The binder covers a patch of loops and adjoining strands on a bacterial DUF3237 domain-containing protein, where aromatic side chains lie among charged and polar ones. All structures and outcomes here are computed predictions, untested by experiment.

Target sequence: MSESTRIRVTLRWVQILDNKEPFFKERGEFFFRARVRGDGAPQETRIPEEGTFEISDHPAWNKVTFDRVIFEGPVKDTLEIQIEGEEVDRTSANDALELYKRTFTGDPSAWLGEHSPHDEDEDPENLKDWRVCYRIERA

Starting nanobody: QVQLQESGGGLVEAGGSLRLSCLGSGLTFSSIPYGWFRQAPGKEREFVASIYKNPDVTNYADSVKGRFTISRDNAKNTVYLQMSSLKPEDTAVYYCAGLNRRNEVVWGQGTQVTVSS

The two are predicted to dock like this:
Amino acid sequence: MSESTRIRVTLRWVQILDNKEPFFKERGEFFFRARVRGDGAPQETRIPEEGTFEISDHPAWNKVTFDRVIFEGPVKDTLEIQIEGEEVDRTSANDALELYKRTFTGDPSAWLGEHSPHDEDEDPENLKDWRVCYRIERA
Amino acid sequence: QVQLQESGGGLVEAGGSLRLSCLGSGLTFSSIPYGWFRQAPGKEREFVASIYKNPDVTNYADSVKGRFTISRDNAKNTVYLQMSSLKPEDTAVYYCAGLNRRNEVVWGQGTQVTVSS
Repeated sequence: MSESTRIRVTLRWVQILDNKEPFFKERGEFFFRARVRGDGAPQETRIPEEGTFEISDHPAWNKVTFDRVIFEGPVKDTLEIQIEGEEVDRTSANDALELYKRTFTGDPSAWLGEHSPHDEDEDPENLKDWRVCYRIERA
Repeated sequence: QVQLQESGGGLVEAGGSLRLSCLGSGLTFSSIPYGWFRQAPGKEREFVASIYKNPDVTNYADSVKGRFTISRDNAKNTVYLQMSSLKPEDTAVYYCAGLNRRNEVVWGQGTQVTVSS
């Protein structure tokens, strides 16, 4: 029987590569959802809690830091992370960014650290319209 | 049009602190994102920090994380860069920048920061 370990997952930053807007409209309004499951029910987080963040896809401004805890709790041998982003269009349906999904298995000590685009070997699917970075650490 | 004027640069010893200010003129100051960039002699201008209309939406270059803090005061039309634990490598001309409604960068004139060892 696996022993449980308490961990914390923090969403560090996101980077918007495509703001989902026509050329004439420079900044999109975004919100994000994380769903993280360790040992038990999934924990869900909306960022921001209400409304949206206005974010540009201009290369010098397209990376934004949240440092928001999206999970804190026990894990055994599995951790599931899903992170979604949506651009809100007030006159039409929302546009979704590509889903980030990753499942960690085995020993939690092997999952610790920062997970970002520089660790592309750990993210088998390249996202075309955005990037996410999160950190897993013992709580 | 938004115009930007930096102030607060100067000479400071390594390990010291300095606060840069960027005063914006124009009634649309509070609606656009801002950033700080820097350029050392012989190098390309590099990103330092950014802040959006929502001041909780920020980003930092890795080289300054934990040492520099960007903030804004919309009532005073001012963006700040609080610099701490300064290193000689931080020596540069620091530029305030704003991103206008057309995603065009508006630059300030720059303020010199010199960190002596």

Numbering runs sequentially along each chain, without an antibody scheme. In the starting model, all three binding loops (CDRs) and part of the framework gathered around target Trp61. CDR2 also met the target strands at Phe53 and Lys63 to Thr65, while CDR3 reached Glu26, Arg27, Ser56 and His58.

## Mutant 1: p.Ile51Val and p.Arg101Tyr

With p.Ile51Val and p.Arg101Tyr, the modelled complex seemed more loosely bound than the starting one. Ile51 in CDR2 had only grazed target Trp61, and Arg101 in CDR3 had brushed Glu26 and Arg27. The mutant could not be placed reliably, and neither change could be blamed alone.

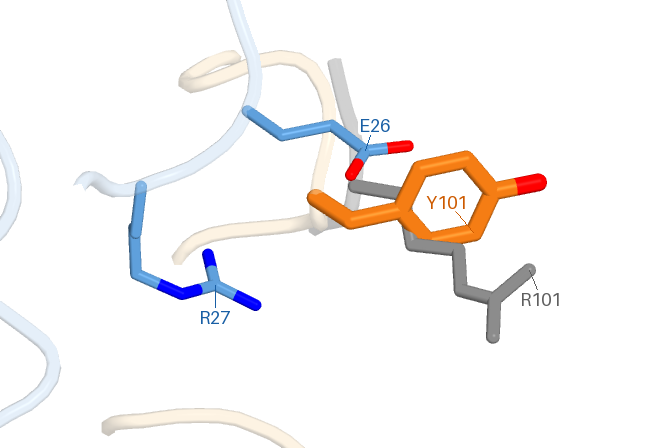
Close-up of p.Arg101Tyr, with the old side chain gray, the new one orange, and target Glu26 and Arg27 blue. Each close-up shows one of several predicted models, with close polar atoms joined by dashes; only those that persist from model to model count as bonds in the text.

## Mutant 2: p.Thr58Arg

With p.Thr58Arg installed, the nanobody was predicted to be an inferior binder. Thr58 in CDR2 had hydrogen-bonded to target Thr65, backbone to backbone. Arginine's position was uncertain, but its bulk or charge may have disturbed that pairing.

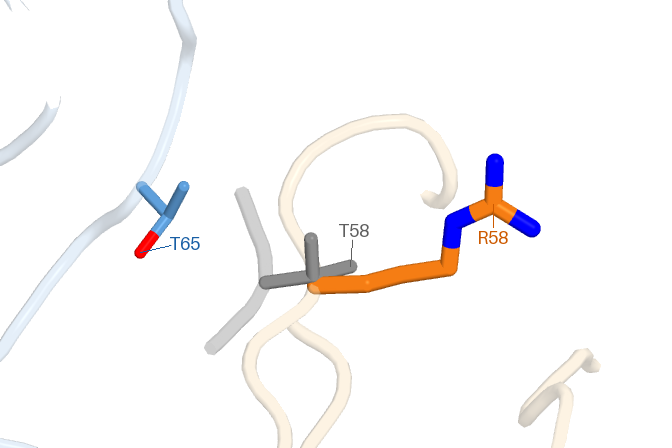
The p.Thr58Arg change beside target Thr65.

## Mutant 3: p.Gly35Lys

In predicted binding, the p.Gly35Lys mutant was severely impaired. Gly35 in CDR1 had lain just within reach of target Trp61. No dependable arrangement emerged with lysine, whose long, charged side chain may have crowded the space the tryptophan needed.

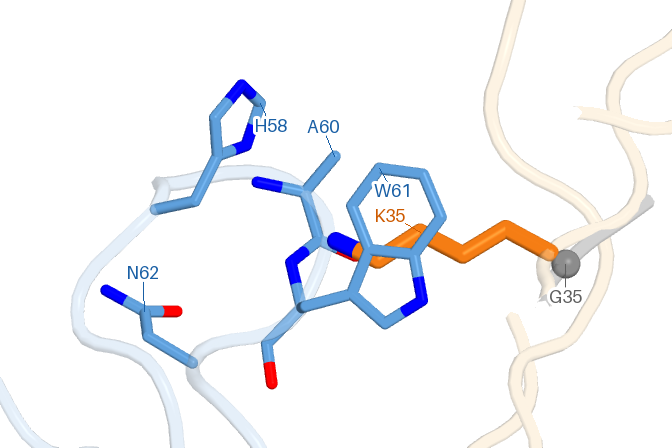
The p.Gly35Lys mutant laid onto the earlier pose, with target His58, Ala60, Trp61 and Asn62.

## Mutant 4: p.Leu99Pro

Relative to the running best, p.Leu99Pro was predicted to strongly disfavor complex formation. Leu99 in CDR3 had rested against target His58 and Trp61, its backbone hydrogen-bonded to Arg27. Proline's contacts were unresolved; it probably offered less packing surface and constrained the loop.

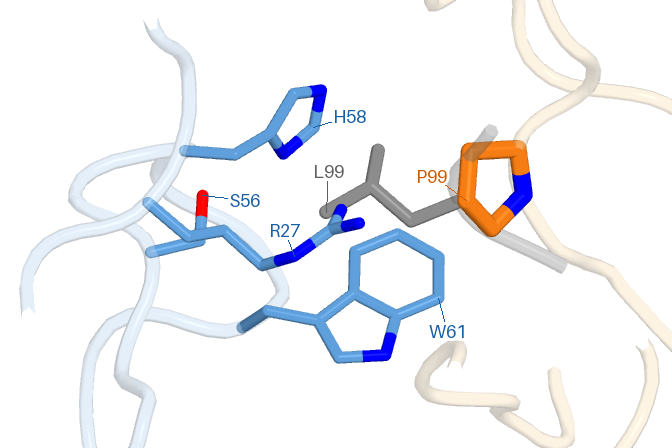
The p.Leu99Pro mutant laid onto the earlier pose, with target Arg27, Ser56, His58 and Trp61.

## Mutant 5: p.Asn54Tyr and p.Asn103Ile

Computed binding with p.Asn54Tyr and p.Asn103Ile worsened sharply. Asn54 in CDR2 had leaned on target Phe53, while Asn103 in CDR3 had hydrogen-bonded to Ser56 and the Glu26 backbone. An isoleucine side chain cannot make such bonds, but without a trustworthy structure, tyrosine's bulk remained a possible cause too.

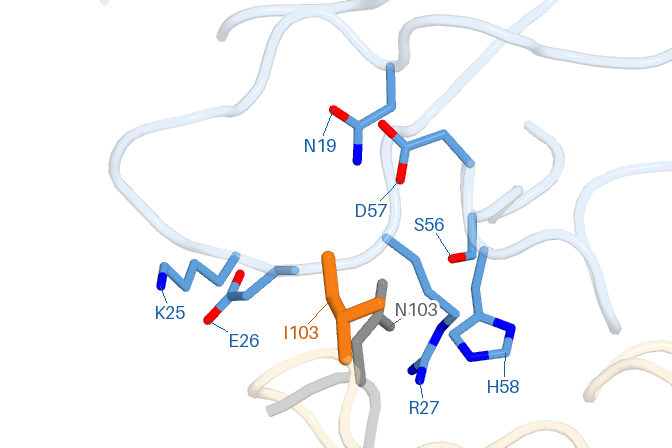
The p.Asn103Ile change among target residues including Glu26, Arg27, Ser56 and Asp57.

## Mutant 6: p.Gly98Arg

The p.Gly98Arg mutant was expected to bind far more weakly than the running best. Gly98 in CDR3 had lightly touched target Trp61. The mutant found no convincing fit, suggesting little room for a large, charged residue there.

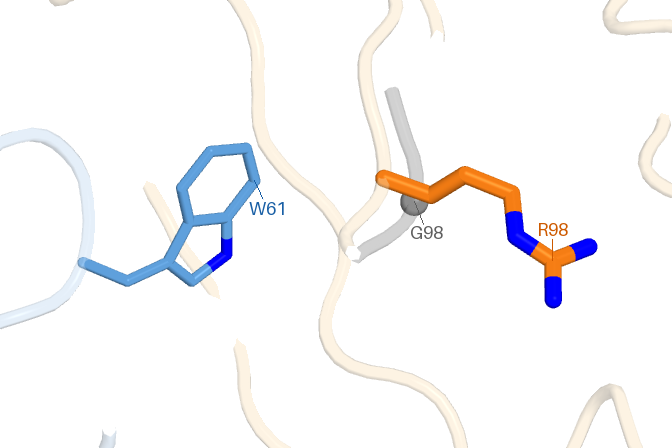
The p.Gly98Arg change beside target Trp61.

## Mutant 7: p.Asn59Arg

With p.Asn59Arg, the modelled complex seemed much more loosely bound. Asn59 in CDR2 had lain against target Lys63, hydrogen-bonding to its backbone and to Thr65. Arginine could not be positioned with confidence; it may have overshot these partners or been repelled by the lysine.

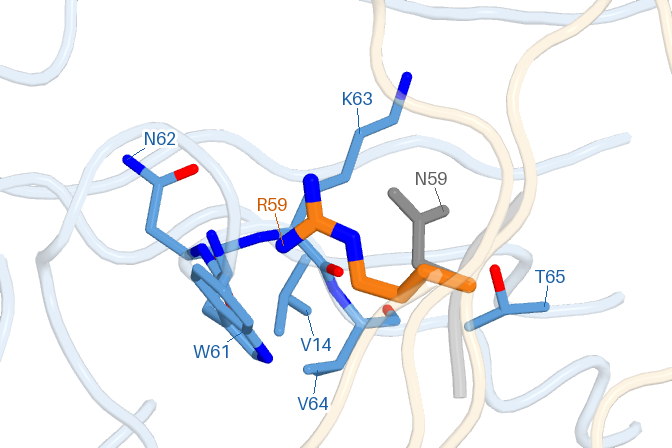
The p.Asn59Arg mutant laid onto the earlier pose, near target Lys63, Val64 and Thr65.

## Mutant 8: p.Leu99Gln

With p.Leu99Gln installed, the nanobody was predicted to be a far inferior binder. Its contacts were uncertain. Glutamine lacks proline's backbone constraints, so the two results together suggested that leucine's nonpolar fit against target His58 and Trp61 mattered.

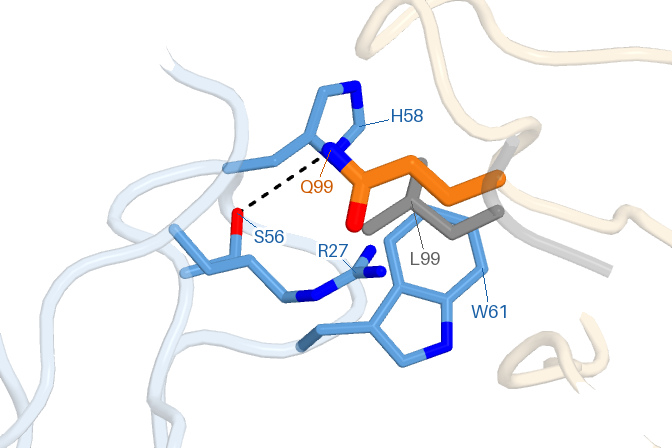
The p.Leu99Gln change with target Arg27, Ser56, His58 and Trp61.

## Mutant 9: p.Tyr34Asp and p.Lys53Gly

In computed binding, the mutant carrying p.Tyr34Asp and p.Lys53Gly was greatly impaired. The backbone of Tyr34 in CDR1 had hydrogen-bonded to target Trp61, and Lys53 in CDR2 had skimmed Glu54. No reliable complex emerged. Either losing the aromatic ring or adding a flexible glycine could have unsettled the loops.

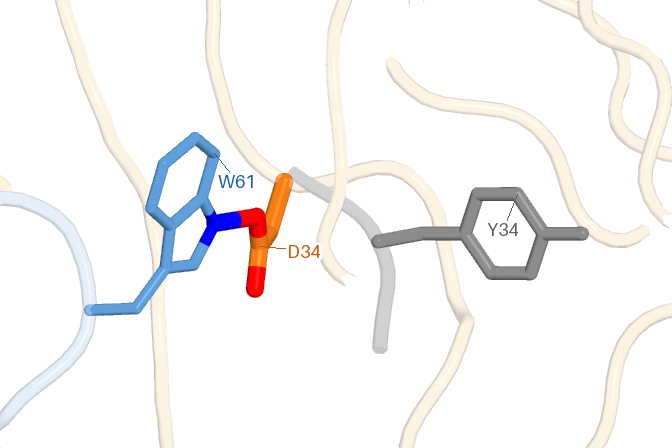
The p.Tyr34Asp change beside target Trp61.

## Mutant 10: p.Pro33Tyr and p.Asn59Glu

Relative to the running best, still the starting design, p.Pro33Tyr with p.Asn59Glu was predicted to heavily disfavor complex formation. Pro33 in CDR1 had nestled against target Arg27 and Trp61, and Asn59 had bonded to the neighboring target strand. The new geometry was unclear, though either larger side chain might have spoiled a close fit.

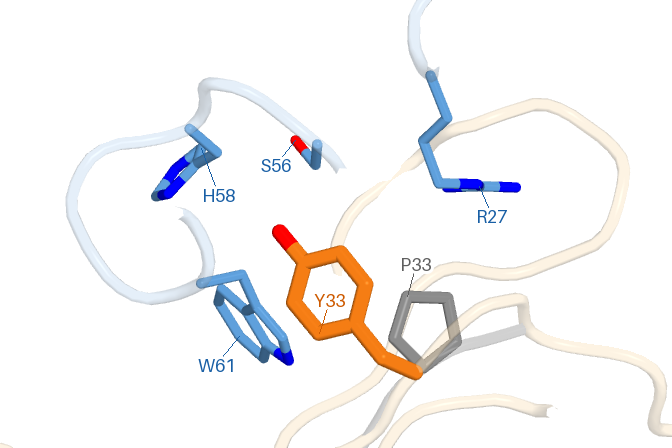
The p.Pro33Tyr change laid onto the earlier pose, with target Arg27, Ser56, His58 and Trp61.

## Mutant 11: p.Tyr52Phe

Predicted binding with p.Tyr52Phe improved, and this mutant became the running best. Tyr52 in CDR2 had contacted target Glu54, Ile55, Trp61 and Val64, hydrogen-bonding to the backbones of Ser56 and Trp61. Phenylalanine, lacking the hydroxyl, gave up those bonds and settled against Trp61, Lys63 and Val64.

Elsewhere, binder Ser50 gained a hydrogen bond to the target Ala60 backbone, Leu99 met target Arg27, and Lys65 escaped the like charge of target Arg12. Binder Val57 and Thr58 lost their respective contacts with Phe53 and Thr65. A wholly nonpolar ring may have allowed better overall seating.

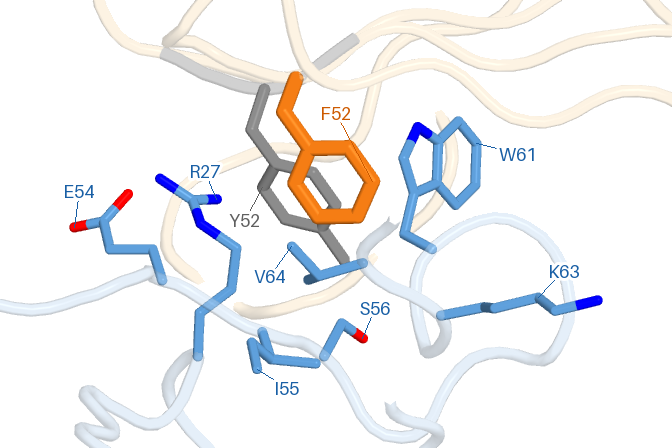
The p.Tyr52Phe change among target residues including Ser56, Trp61, Lys63 and Val64.

## Mutant 12: p.Ser31Glu and p.Asn100Thr

The mutant combining p.Ser31Glu and p.Asn100Thr was expected to bind more strongly than the running best, and both changes were kept. Ser31 in CDR1 and Asn100 in CDR3 had made backbone hydrogen bonds to target Arg27. Glu31 merely brushed Glu54, and Thr100 had no consistent partner, so the contacts did not explain the gain.

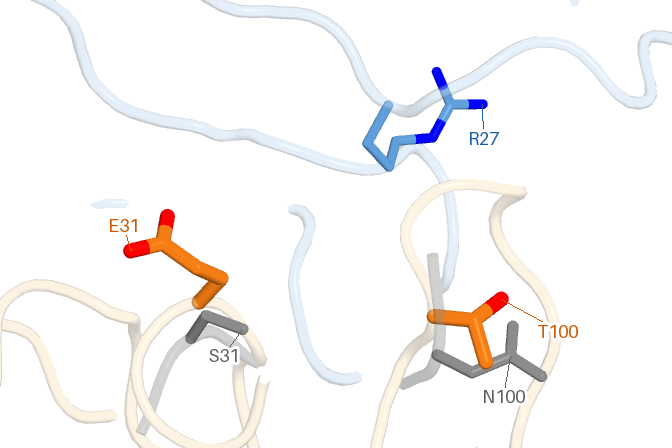
The p.Ser31Glu and p.Asn100Thr changes with target Arg27.

## Mutant 13: p.Val57Leu

With p.Val57Leu, the modelled complex seemed more tightly bound, and the change was carried forward. In the running best, Val57 in CDR2 again touched both target Phe53 and Val64. Leucine kept these partners, and its longer side chain probably filled the hydrophobic patch better.

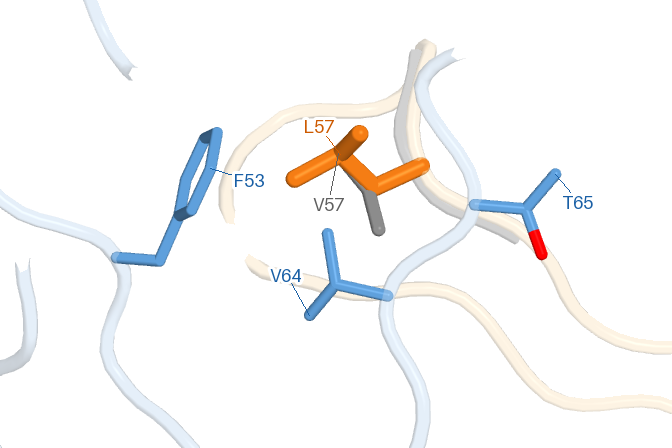
The p.Val57Leu change with target Phe53, Val64 and Thr65.

## Mutant 14: p.Ile32Trp

With p.Ile32Trp installed, the nanobody was predicted to be a roughly equivalent binder, and the change was not kept. Neither residue at this CDR1 position engaged the target consistently. Binder Arg101 gained a salt bridge to target Glu26, while Asn103 traded a hydrogen bond to target Asp57 for contact with Arg27, shifts that may have cancelled out.

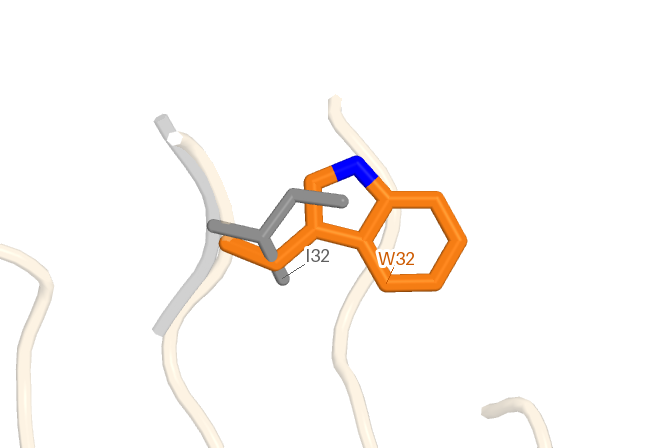
The p.Ile32Trp change, with no target residue near enough to draw.

## Mutant 15: p.Leu99Phe

In predicted binding, the p.Leu99Phe mutant was impaired, so leucine stayed. Phenylalanine kept the contacts with target Arg27 and Trp61 and added Ser56 and His58. However, binder Asn103 lost its hydrogen bonds to Ser56 and Asp57, and binder Glu31 its backbone bond to Arg27. The larger ring may have displaced these polar neighbors.

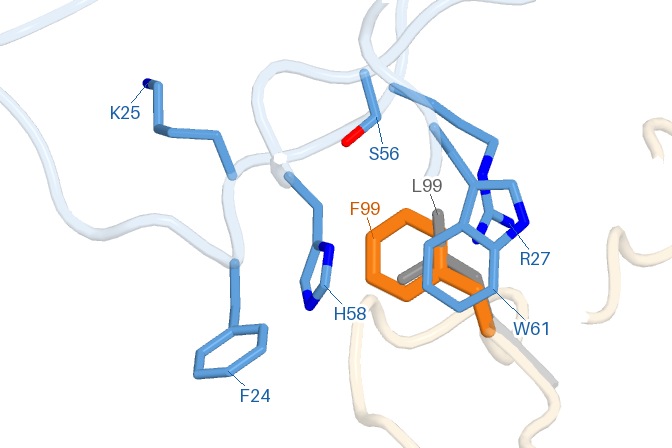
The p.Leu99Phe change among target residues including Arg27, Ser56, His58 and Trp61.

## What this target wants

The best design carried p.Ser31Glu, p.Tyr52Phe, p.Val57Leu and p.Asn100Thr. It was predicted to bind far better than the start, with moderate confidence in its interface.

Final sequence: QVQLQESGGGLVEAGGSLRLSCLGSGLTFSEIPYGWFRQAPGKEREFVASIFKNPDLTNYADSVKGRFTISRDNAKNTVYLQMSSLKPEDTAVYYCAGLTRRNEVVWGQGTQVTVSS

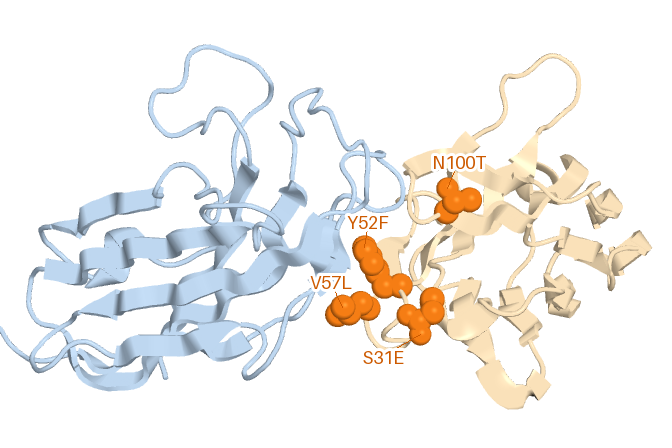
The final complex, with the target pale blue, the binder pale orange and the changed side chains as orange spheres.

In the final model, binder Pro33, Phe37, Ser50, Phe52 and Leu99 surrounded target Trp61. The backbones of binder Glu31, Leu99 and Thr100 all held Arg27, and binder Lys53 formed a salt bridge with Glu54.

The predictions favored well-sized nonpolar side chains on the binder: phenylalanine at 52, leucine at 57 against target Phe53 and Val64, and leucine at 99 over proline, glutamine or phenylalanine. They also favored keeping short hydrogen-bonding side chains at 59 and, less certainly, 103. They argued against arginine at 58 or 59, and against long, positively charged replacements for Gly35 and Gly98 beside the target's tryptophan.